The target is a YlxP-like protein from Actinomycetota.

Target sequence: MFVGALELDILLGDVHSLKQKRSVVRPVLAEVRKRFAVSVAEAGHTDLHRRTLIGVAVVAEAGEHVRDVLDSCERYVASRPEFELLSAHRRLLGPDD

Starting antibody Fv, with heavy chain (HC) and light chain (LC) each numbered sequentially: VH: QVQLQESGPGLVKPSETLSLTCTVSGFSISDSFLHWVRQAPGKGLEWLGVIYSGSDPVYNTPFTSRLTISVDTSKNQFSLKLSSVTAADTAVYYCARRNNSGSYHWGQGTLVTVSS VL: EIVLTQSPDFQSVTPKEKVTITCRASQSVGISLHWYQQKPDQSPKLLIKHADELLSGIPSRFSGSGSGTDFTLTINSLEAEDAATYYCQQFYRGQRTFGQGTKLEIK

The predicted pose of the binder on its target:
Amino acid sequence: MFVGALELDILLGDVHSLKQKRSVVRPVLAEVRKRFAVSVAEAGHTDLHRRTLIGVAVVAEAGEHVRDVLDSCERYVASRPEFELLSAHRRLLGPDD
Amino acid sequence: QVQLQESGPGLVKPSETLSLTCTVSGFSISDSFLHWVRQAPGKGLEWLGVIYSGSDPVYNTPFTSRLTISVDTSKNQFSLKLSSVTAADTAVYYCARRNNSGSYHWGQGTLVTVSS
Amino acid sequence: EIVLTQSPDFQSVTPKEKVTITCRASQSVGISLHWYQQKPDQSPKLLIKHADELLSGIPSRFSGSGSGTDFTLTINSLEAEDAATYYCQQFYRGQRTFGQGTKLEIK
Repeated sequence: MFVGALELDILLGDVHSLKQKRSVVRPVLAEVRKRFAVSVAEAGHTDLHRRTLIGVAVVAEAGEHVRDVLDSCERYVASRPEFELLSAHRRLLGPDD
Repeated sequence: QVQLQESGPGLVKPSETLSLTCTVSGFSISDSFLHWVRQAPGKGLEWLGVIYSGSDPVYNTPFTSRLTISVDTSKNQFSLKLSSVTAADTAVYYCARRNNSGSYHWGQGTLVTVSS
Repeated sequence: EIVLTQSPDFQSVTPKEKVTITCRASQSVGISLHWYQQKPDQSPKLLIKHADELLSGIPSRFSGSGSGTDFTLTINSLEAEDAATYYCQQFYRGQRTFGQGTKLEIK
């Protein structure tokens, strides 16, 4: 069993309140969850209306499949014009971790 | 027509603060992700940081203690201040803008030399 | 500190030929790598996002591939206008660094 985690640190564009942030971020989280069948949530910067940390987790039998899914998530989130992806970070845990 | 123009002193003494301004036209500075990037002579590019107007800036990790990026929406300008400079900070400094469709526009760059 | 090492540093090329440029990262960066083009006396231009995504308006002769530590930029049929310096950039773990550059010149 392999487990992958991905953290995407994002600067948001034209967002002026936490309510507005939710209306920008939530559709992206829902689409990532649906499209890639992953666990996804806002995992940091929750008190900031122009910053978010999107966290993704996935489990699979093959490490290559975990990497492919995380790649797809990163591409999709970074493709959002309202997002400026600042950095990505990932962890892969194998059977012996 | 989108234009960005860097301006500031071409020569700065060691230990002092390097200060640059990017003046923009053809777009609203408040609708853009605004970047600073530099290039030492004969070297590669180095990303310094980004700001969206009305947010806290985000800096590249090595510059966190020395770098300040700010926006003046009334002048349609954003600026860079780099404190405690050394000869290693000699570079061409570029400002750049990413619009909401993902396109980047760059200034022509300005050389800043750090020398006694 | 993530170091990007490009190969070659310099290449003299003939129009219409295929050109391959490599970028090796000192540790895995996933797909958090972009490619830039900088023509002489011009500002840099983003060509490819996330290893292999061509930006709108970039000619289809450009392509990128790779993940982890090994990345490749390919120009399948070189045009004279492609003479430039090419840089890879990574943005992994809150750090953004560039490779040293690969200069292409036309024979």

Every structure and binding effect described here is computed rather than measured.

Round 1 makes HC R98W in CDR-H3, and predicted binding strength is far lower than for the parent sequence. The arginine forms a salt bridge with target E84 and a hydrogen bond to the target F83 backbone. Tryptophan cannot supply the charge, which may explain why the variant has no reliable bound structure.

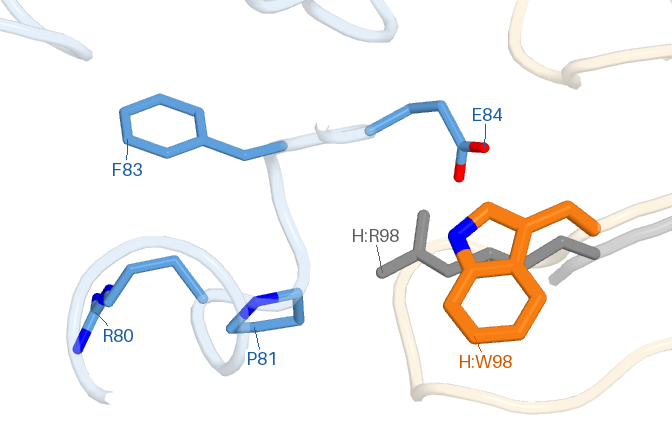
HC R98W beside target R80, P81, F83 and E84, with the old side chain gray, the new one orange and target residues blue. Only one of the repeated predictions is pictured each time, with dashes for its possible hydrogen bonds; the text goes by what most predictions agree on, which may be fewer bonds.

Round 2 combines HC V50Y/LC F91Y, in CDR-H2 and CDR-L3. With the parent sequence as the baseline, the pair lowers predicted affinity. HC Y50 loses the valine's packing on target L11. LC Y91 still meets target L85 and adds S87, but lacks the backbone hydrogen bond with A88. The binder shifts, perhaps to accommodate the added bulk, though neither edit can be singled out.

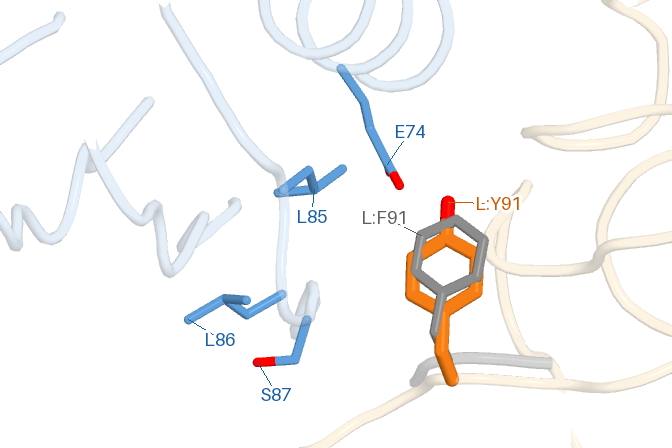
LC F91Y with target E74, L85, L86 and S87.

Round 3 tests LC S32Y in CDR-L1, and modelled recognition of the target is much poorer than in the parent sequence. Serine hydrogen-bonds to E74 on the target helix, whereas the variant cannot be placed with confidence. The site probably lacks room for a ring.

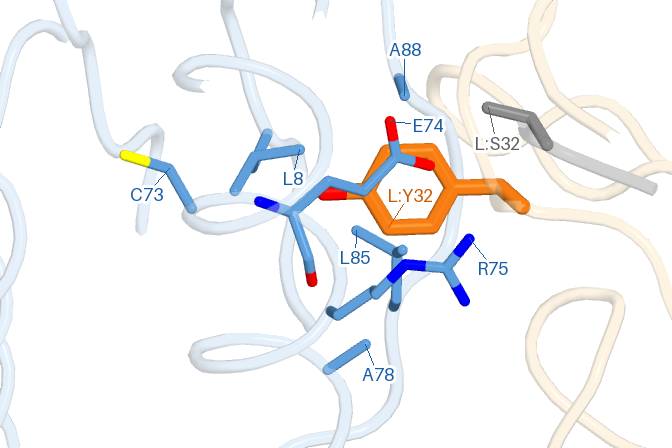
LC S32Y laid onto the earlier design's pose, near target E74, R75, A78 and L85.

In round 4, HC V58K/LC I31Q is predicted to be strongly detrimental to binding. HC V58, in CDR-H2, rests against target L86, and LC I31, in CDR-L1, lies along target D71, E74 and R75. No convincing complex emerges. Both edits trade a branched hydrophobic group for a flexible polar one, so either could be responsible.

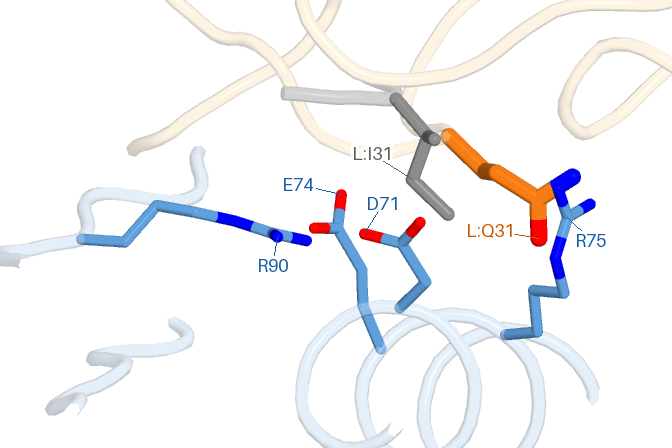
LC I31Q laid onto the earlier design's pose, with target D71, E74, R75 and R90.

Round 5 makes LC H50V in CDR-L2, and computed binding strength falls far below that of the parent sequence. Histidine packs against and hydrogen-bonds to target E74, while its backbone bonds to R75. Valine only grazes this helix, presumably lacking both the reach and the polarity.

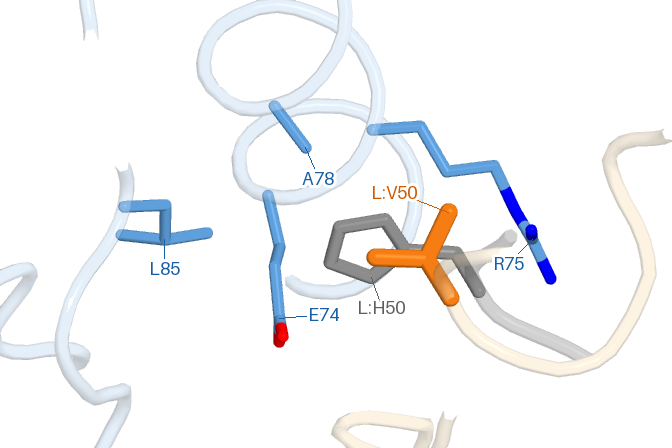
LC H50V with target E74, R75, A78 and L85.

In round 6, HC V58F/LC R96F sharply lowers expected affinity relative to the parent sequence. The valine contacts target L86, and the CDR-L3 arginine hydrogen-bonds to the backbone of target L85 and L86. The variant's placement is uncertain. A phenyl ring cannot donate those bonds, but crowding at HC 58 could also contribute.

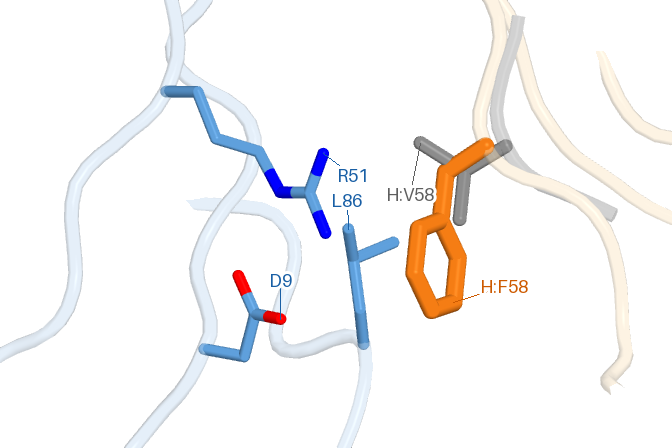
HC V58F with target D9, R51 and L86.

Round 7 tests the framework edit LC K49G, and predicted recognition is poorer than in the parent sequence. Lysine only brushes target A78, and glycine makes no lasting contact. Elsewhere, HC F33 gains packing with target E82 and F83, and the HC G54 backbone bonds to target R50, so the contacts do not explain the decline.

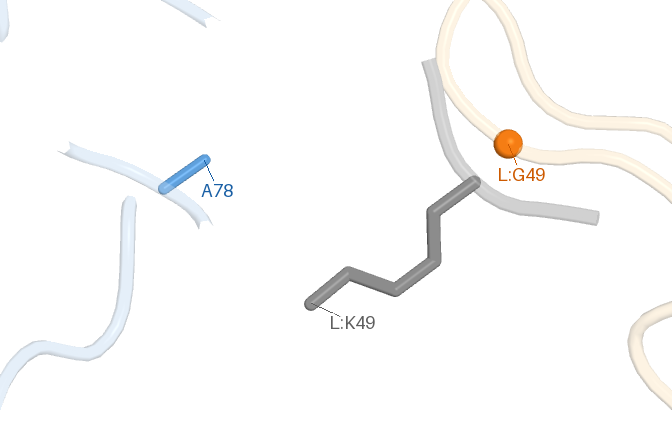
LC K49G with target A78.

In round 8, LC I31R is computed to be highly detrimental to binding. The isoleucine's fit along target D71, E74 and R75 gives way to an unsettled complex. Despite the nearby acids, this spot seems to prefer compact hydrophobic packing to a long, charged side chain.

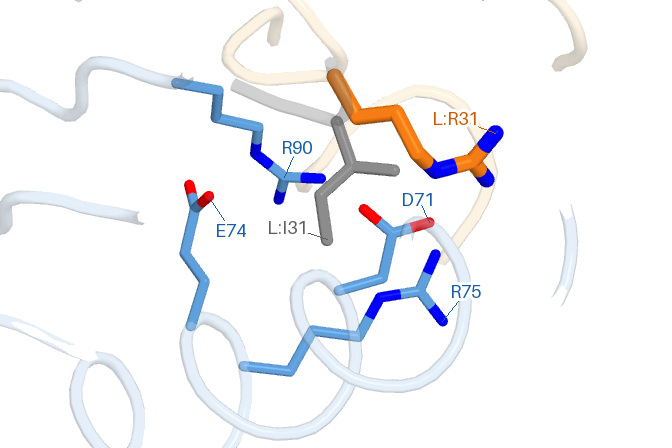
LC I31R with target D71, E74, R75 and R90.

Round 9 combines LC F91L/G94I in CDR-L3, and predicted binding strength is higher than for the parent sequence. LC L91 only skims the target strand, giving up packing on target L85 and a backbone bond with A88. LC I94 replaces glycine's backbone bond to target S87 with packing on L86. LC Y92 takes over from LC R93 in pairing with the target A88 backbone. Covering the hydrophobic target L86 may help, but neither edit is tested alone. Both carry forward.

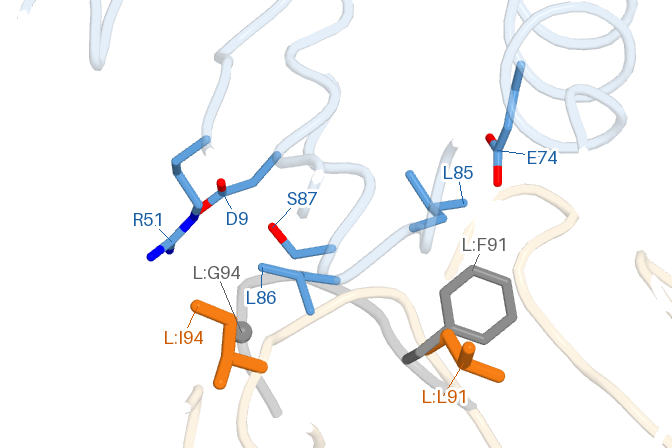
LC F91L/G94I with target L85, L86 and S87.

In round 10, HC Y52N in CDR-H2 raises modelled affinity over the new parent sequence. Tyrosine lies against target G13 and D14 and bonds to the D14 backbone. Asparagine instead meets target L11 and bonds to the L12 backbone, while HC D56 gains a salt bridge with target R50. The smaller residue may let the loop settle more favorably. The edit is kept.

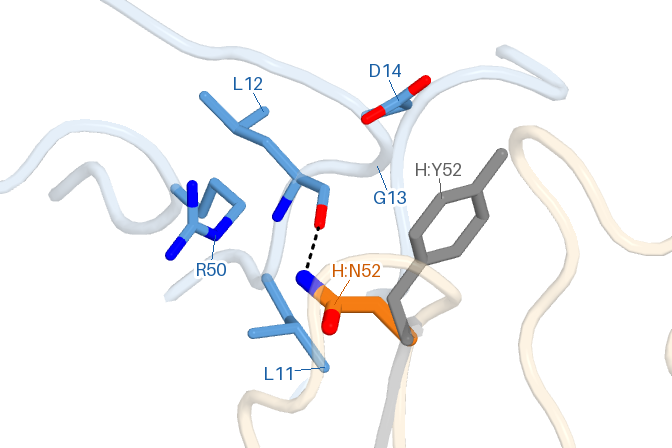
HC Y52N with target L11, L12, G13, D14 and R50.

Round 11 tests LC R93D in CDR-L3, and predicted recognition improves over the parent sequence. Arginine simply leans on target H89, whereas aspartate hydrogen-bonds to it. A carboxylate is plausibly the better partner for a histidine ring, which can donate a hydrogen bond. This edit also carries forward.

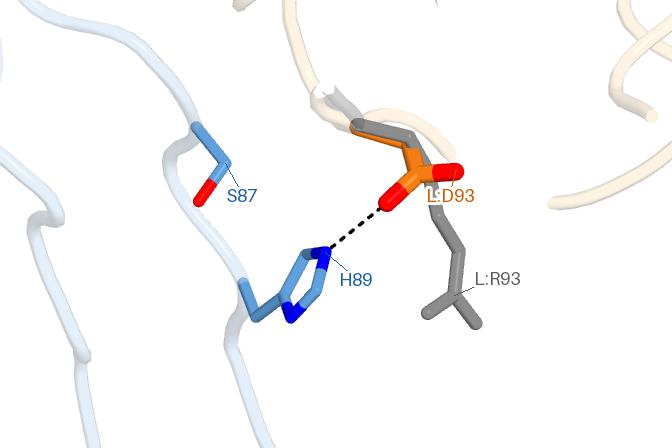
LC R93D with target S87 and H89.

In round 12, LC E53Q in CDR-L2 is expected to be detrimental to binding. Glutamine preserves the packing against target R75 but loses the salt bridge. The side chains are similar in shape, so charge is the likely cause, although HC N52 also loses its hold on target L11 and L12.

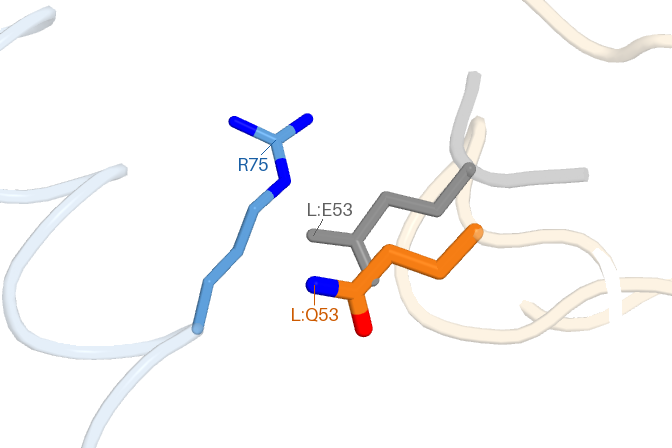
LC E53Q with target R75.

Round 13 makes LC D93K, and computed binding strength is lower than for the parent sequence. The hydrogen bond to target H89 disappears, leaving lysine in faint contact with target L86 and S87. Aspartate thus outperforms both arginine and lysine, suggesting a preference for an acidic hydrogen-bond acceptor.

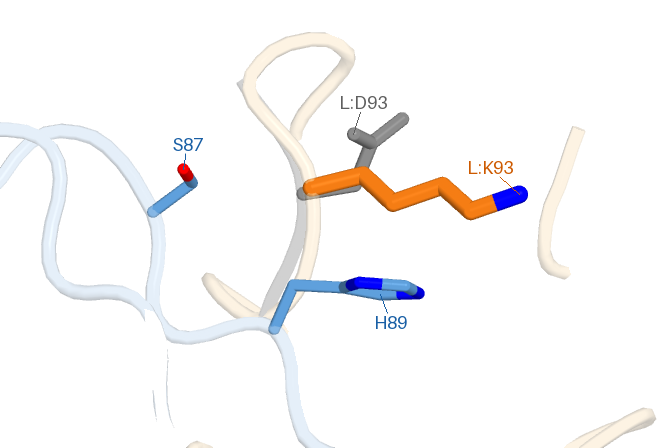
LC D93K with target S87 and H89.

In round 14, LC I31Y greatly lowers predicted affinity against the parent sequence. Tyrosine touches target D71 and R75 just as isoleucine does, so local contacts do not explain the drop. In the other chain, HC D56 loses its salt bridge with target R50, hinting that the larger ring disturbs how the whole binder sits.

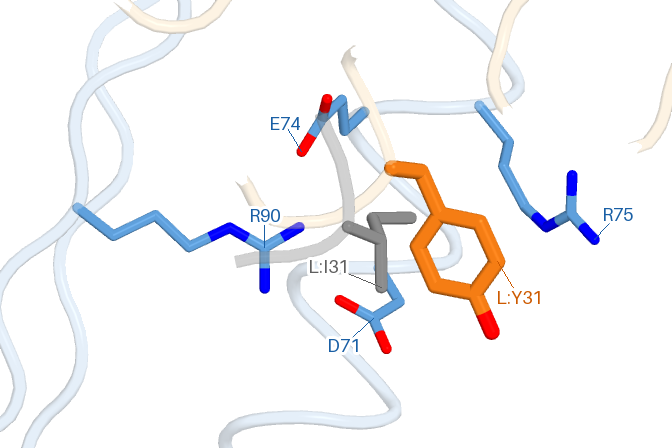
LC I31Y with target D71, E74, R75 and R90.

Round 15 combines LC Y92G/D93K, and modelled recognition is far poorer than in the parent sequence. LC Y92 packs against target A88 and H89 and makes hydrogen bonds along A88 to R90, while LC D93 bonds to target H89. Both replacements make only glancing contact. Since LC D93K alone costs less, the further loss points to glycine, which removes packing surface and probably loosens the loop.

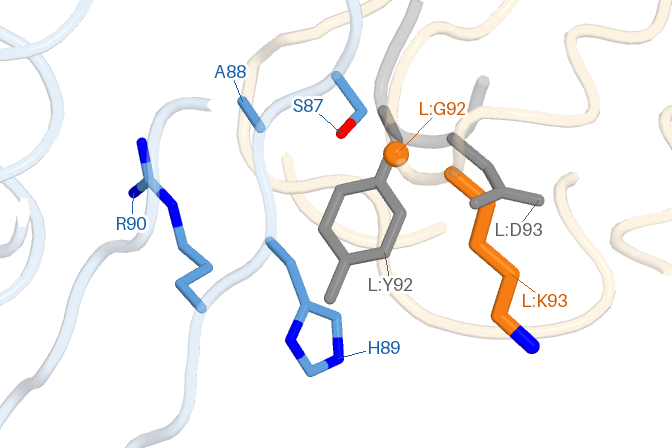
LC Y92G/D93K with target S87, A88, H89 and R90.

In round 16, HC N52Y/LC Y92F is predicted to be detrimental to binding. HC Y52 returns to target G13 and D14, abandoning L11 and L12. LC F92 packs against target H89 and R90 but lacks the bonds to the A88 and R90 backbones. Undoing round 10 could account for the decline, so the value of the LC Y92 hydroxyl remains unresolved.

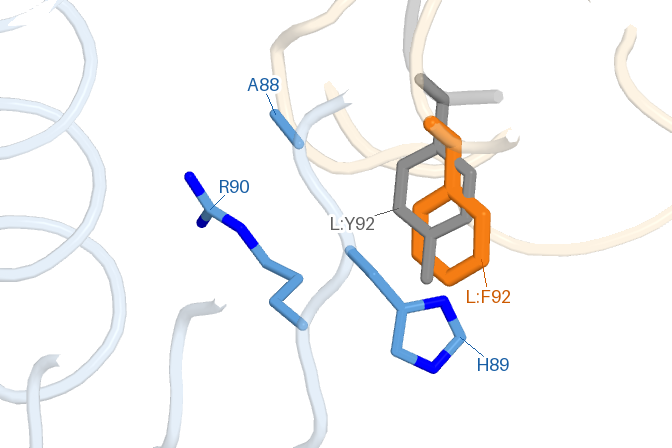
LC Y92F with target A88, H89 and R90.

The best design is that of round 11, carrying HC Y52N and LC F91L/R93D/G94I. It is predicted to bind far better than the starting antibody, with a confidently modelled interface.

Final sequence: VH: QVQLQESGPGLVKPSETLSLTCTVSGFSISDSFLHWVRQAPGKGLEWLGVINSGSDPVYNTPFTSRLTISVDTSKNQFSLKLSSVTAADTAVYYCARRNNSGSYHWGQGTLVTVSS VL: EIVLTQSPDFQSVTPKEKVTITCRASQSVGISLHWYQQKPDQSPKLLIKHADELLSGIPSRFSGSGSGTDFTLTINSLEAEDAATYYCQQLYDIQRTFGQGTKLEIK

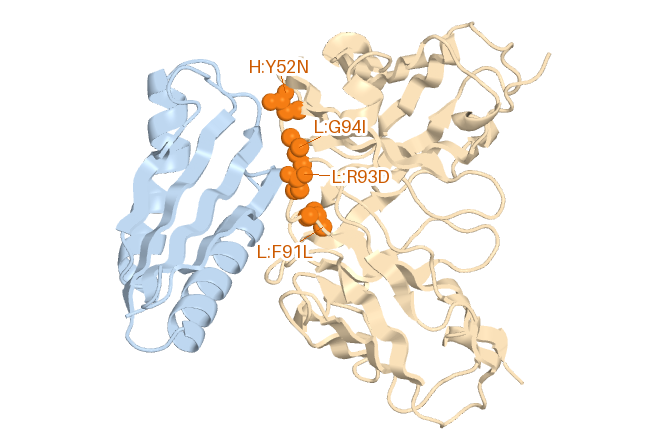
The whole final complex, with the target pale blue, the binder pale orange and side chains that differ from the start as orange spheres.

The predictions favor a binder that pairs with this target's charges: arginine at HC 98 and LC 96 for target E84, acids at LC 52 and LC 53 for target R75, and aspartate at HC 56 for target R50. Along the target helix, they favor a compact hydrophobic residue at LC 31, a small polar one at LC 32 and histidine at LC 50.

Along the target strand from L85 to R90, the preferred arrangement is an aromatic residue at LC 92, aspartate at LC 93, and the jointly tested aliphatic pair LC L91 and I94. Near target L11, asparagine suits HC 52 better than tyrosine, with HC F33 and V58 supplying hydrophobic packing.

The predictions argue against long or bulky side chains at LC 31 and LC 32, positive charge at LC 93, glycine at LC 49 or LC 92, and removing the charge from HC R98 or LC E53.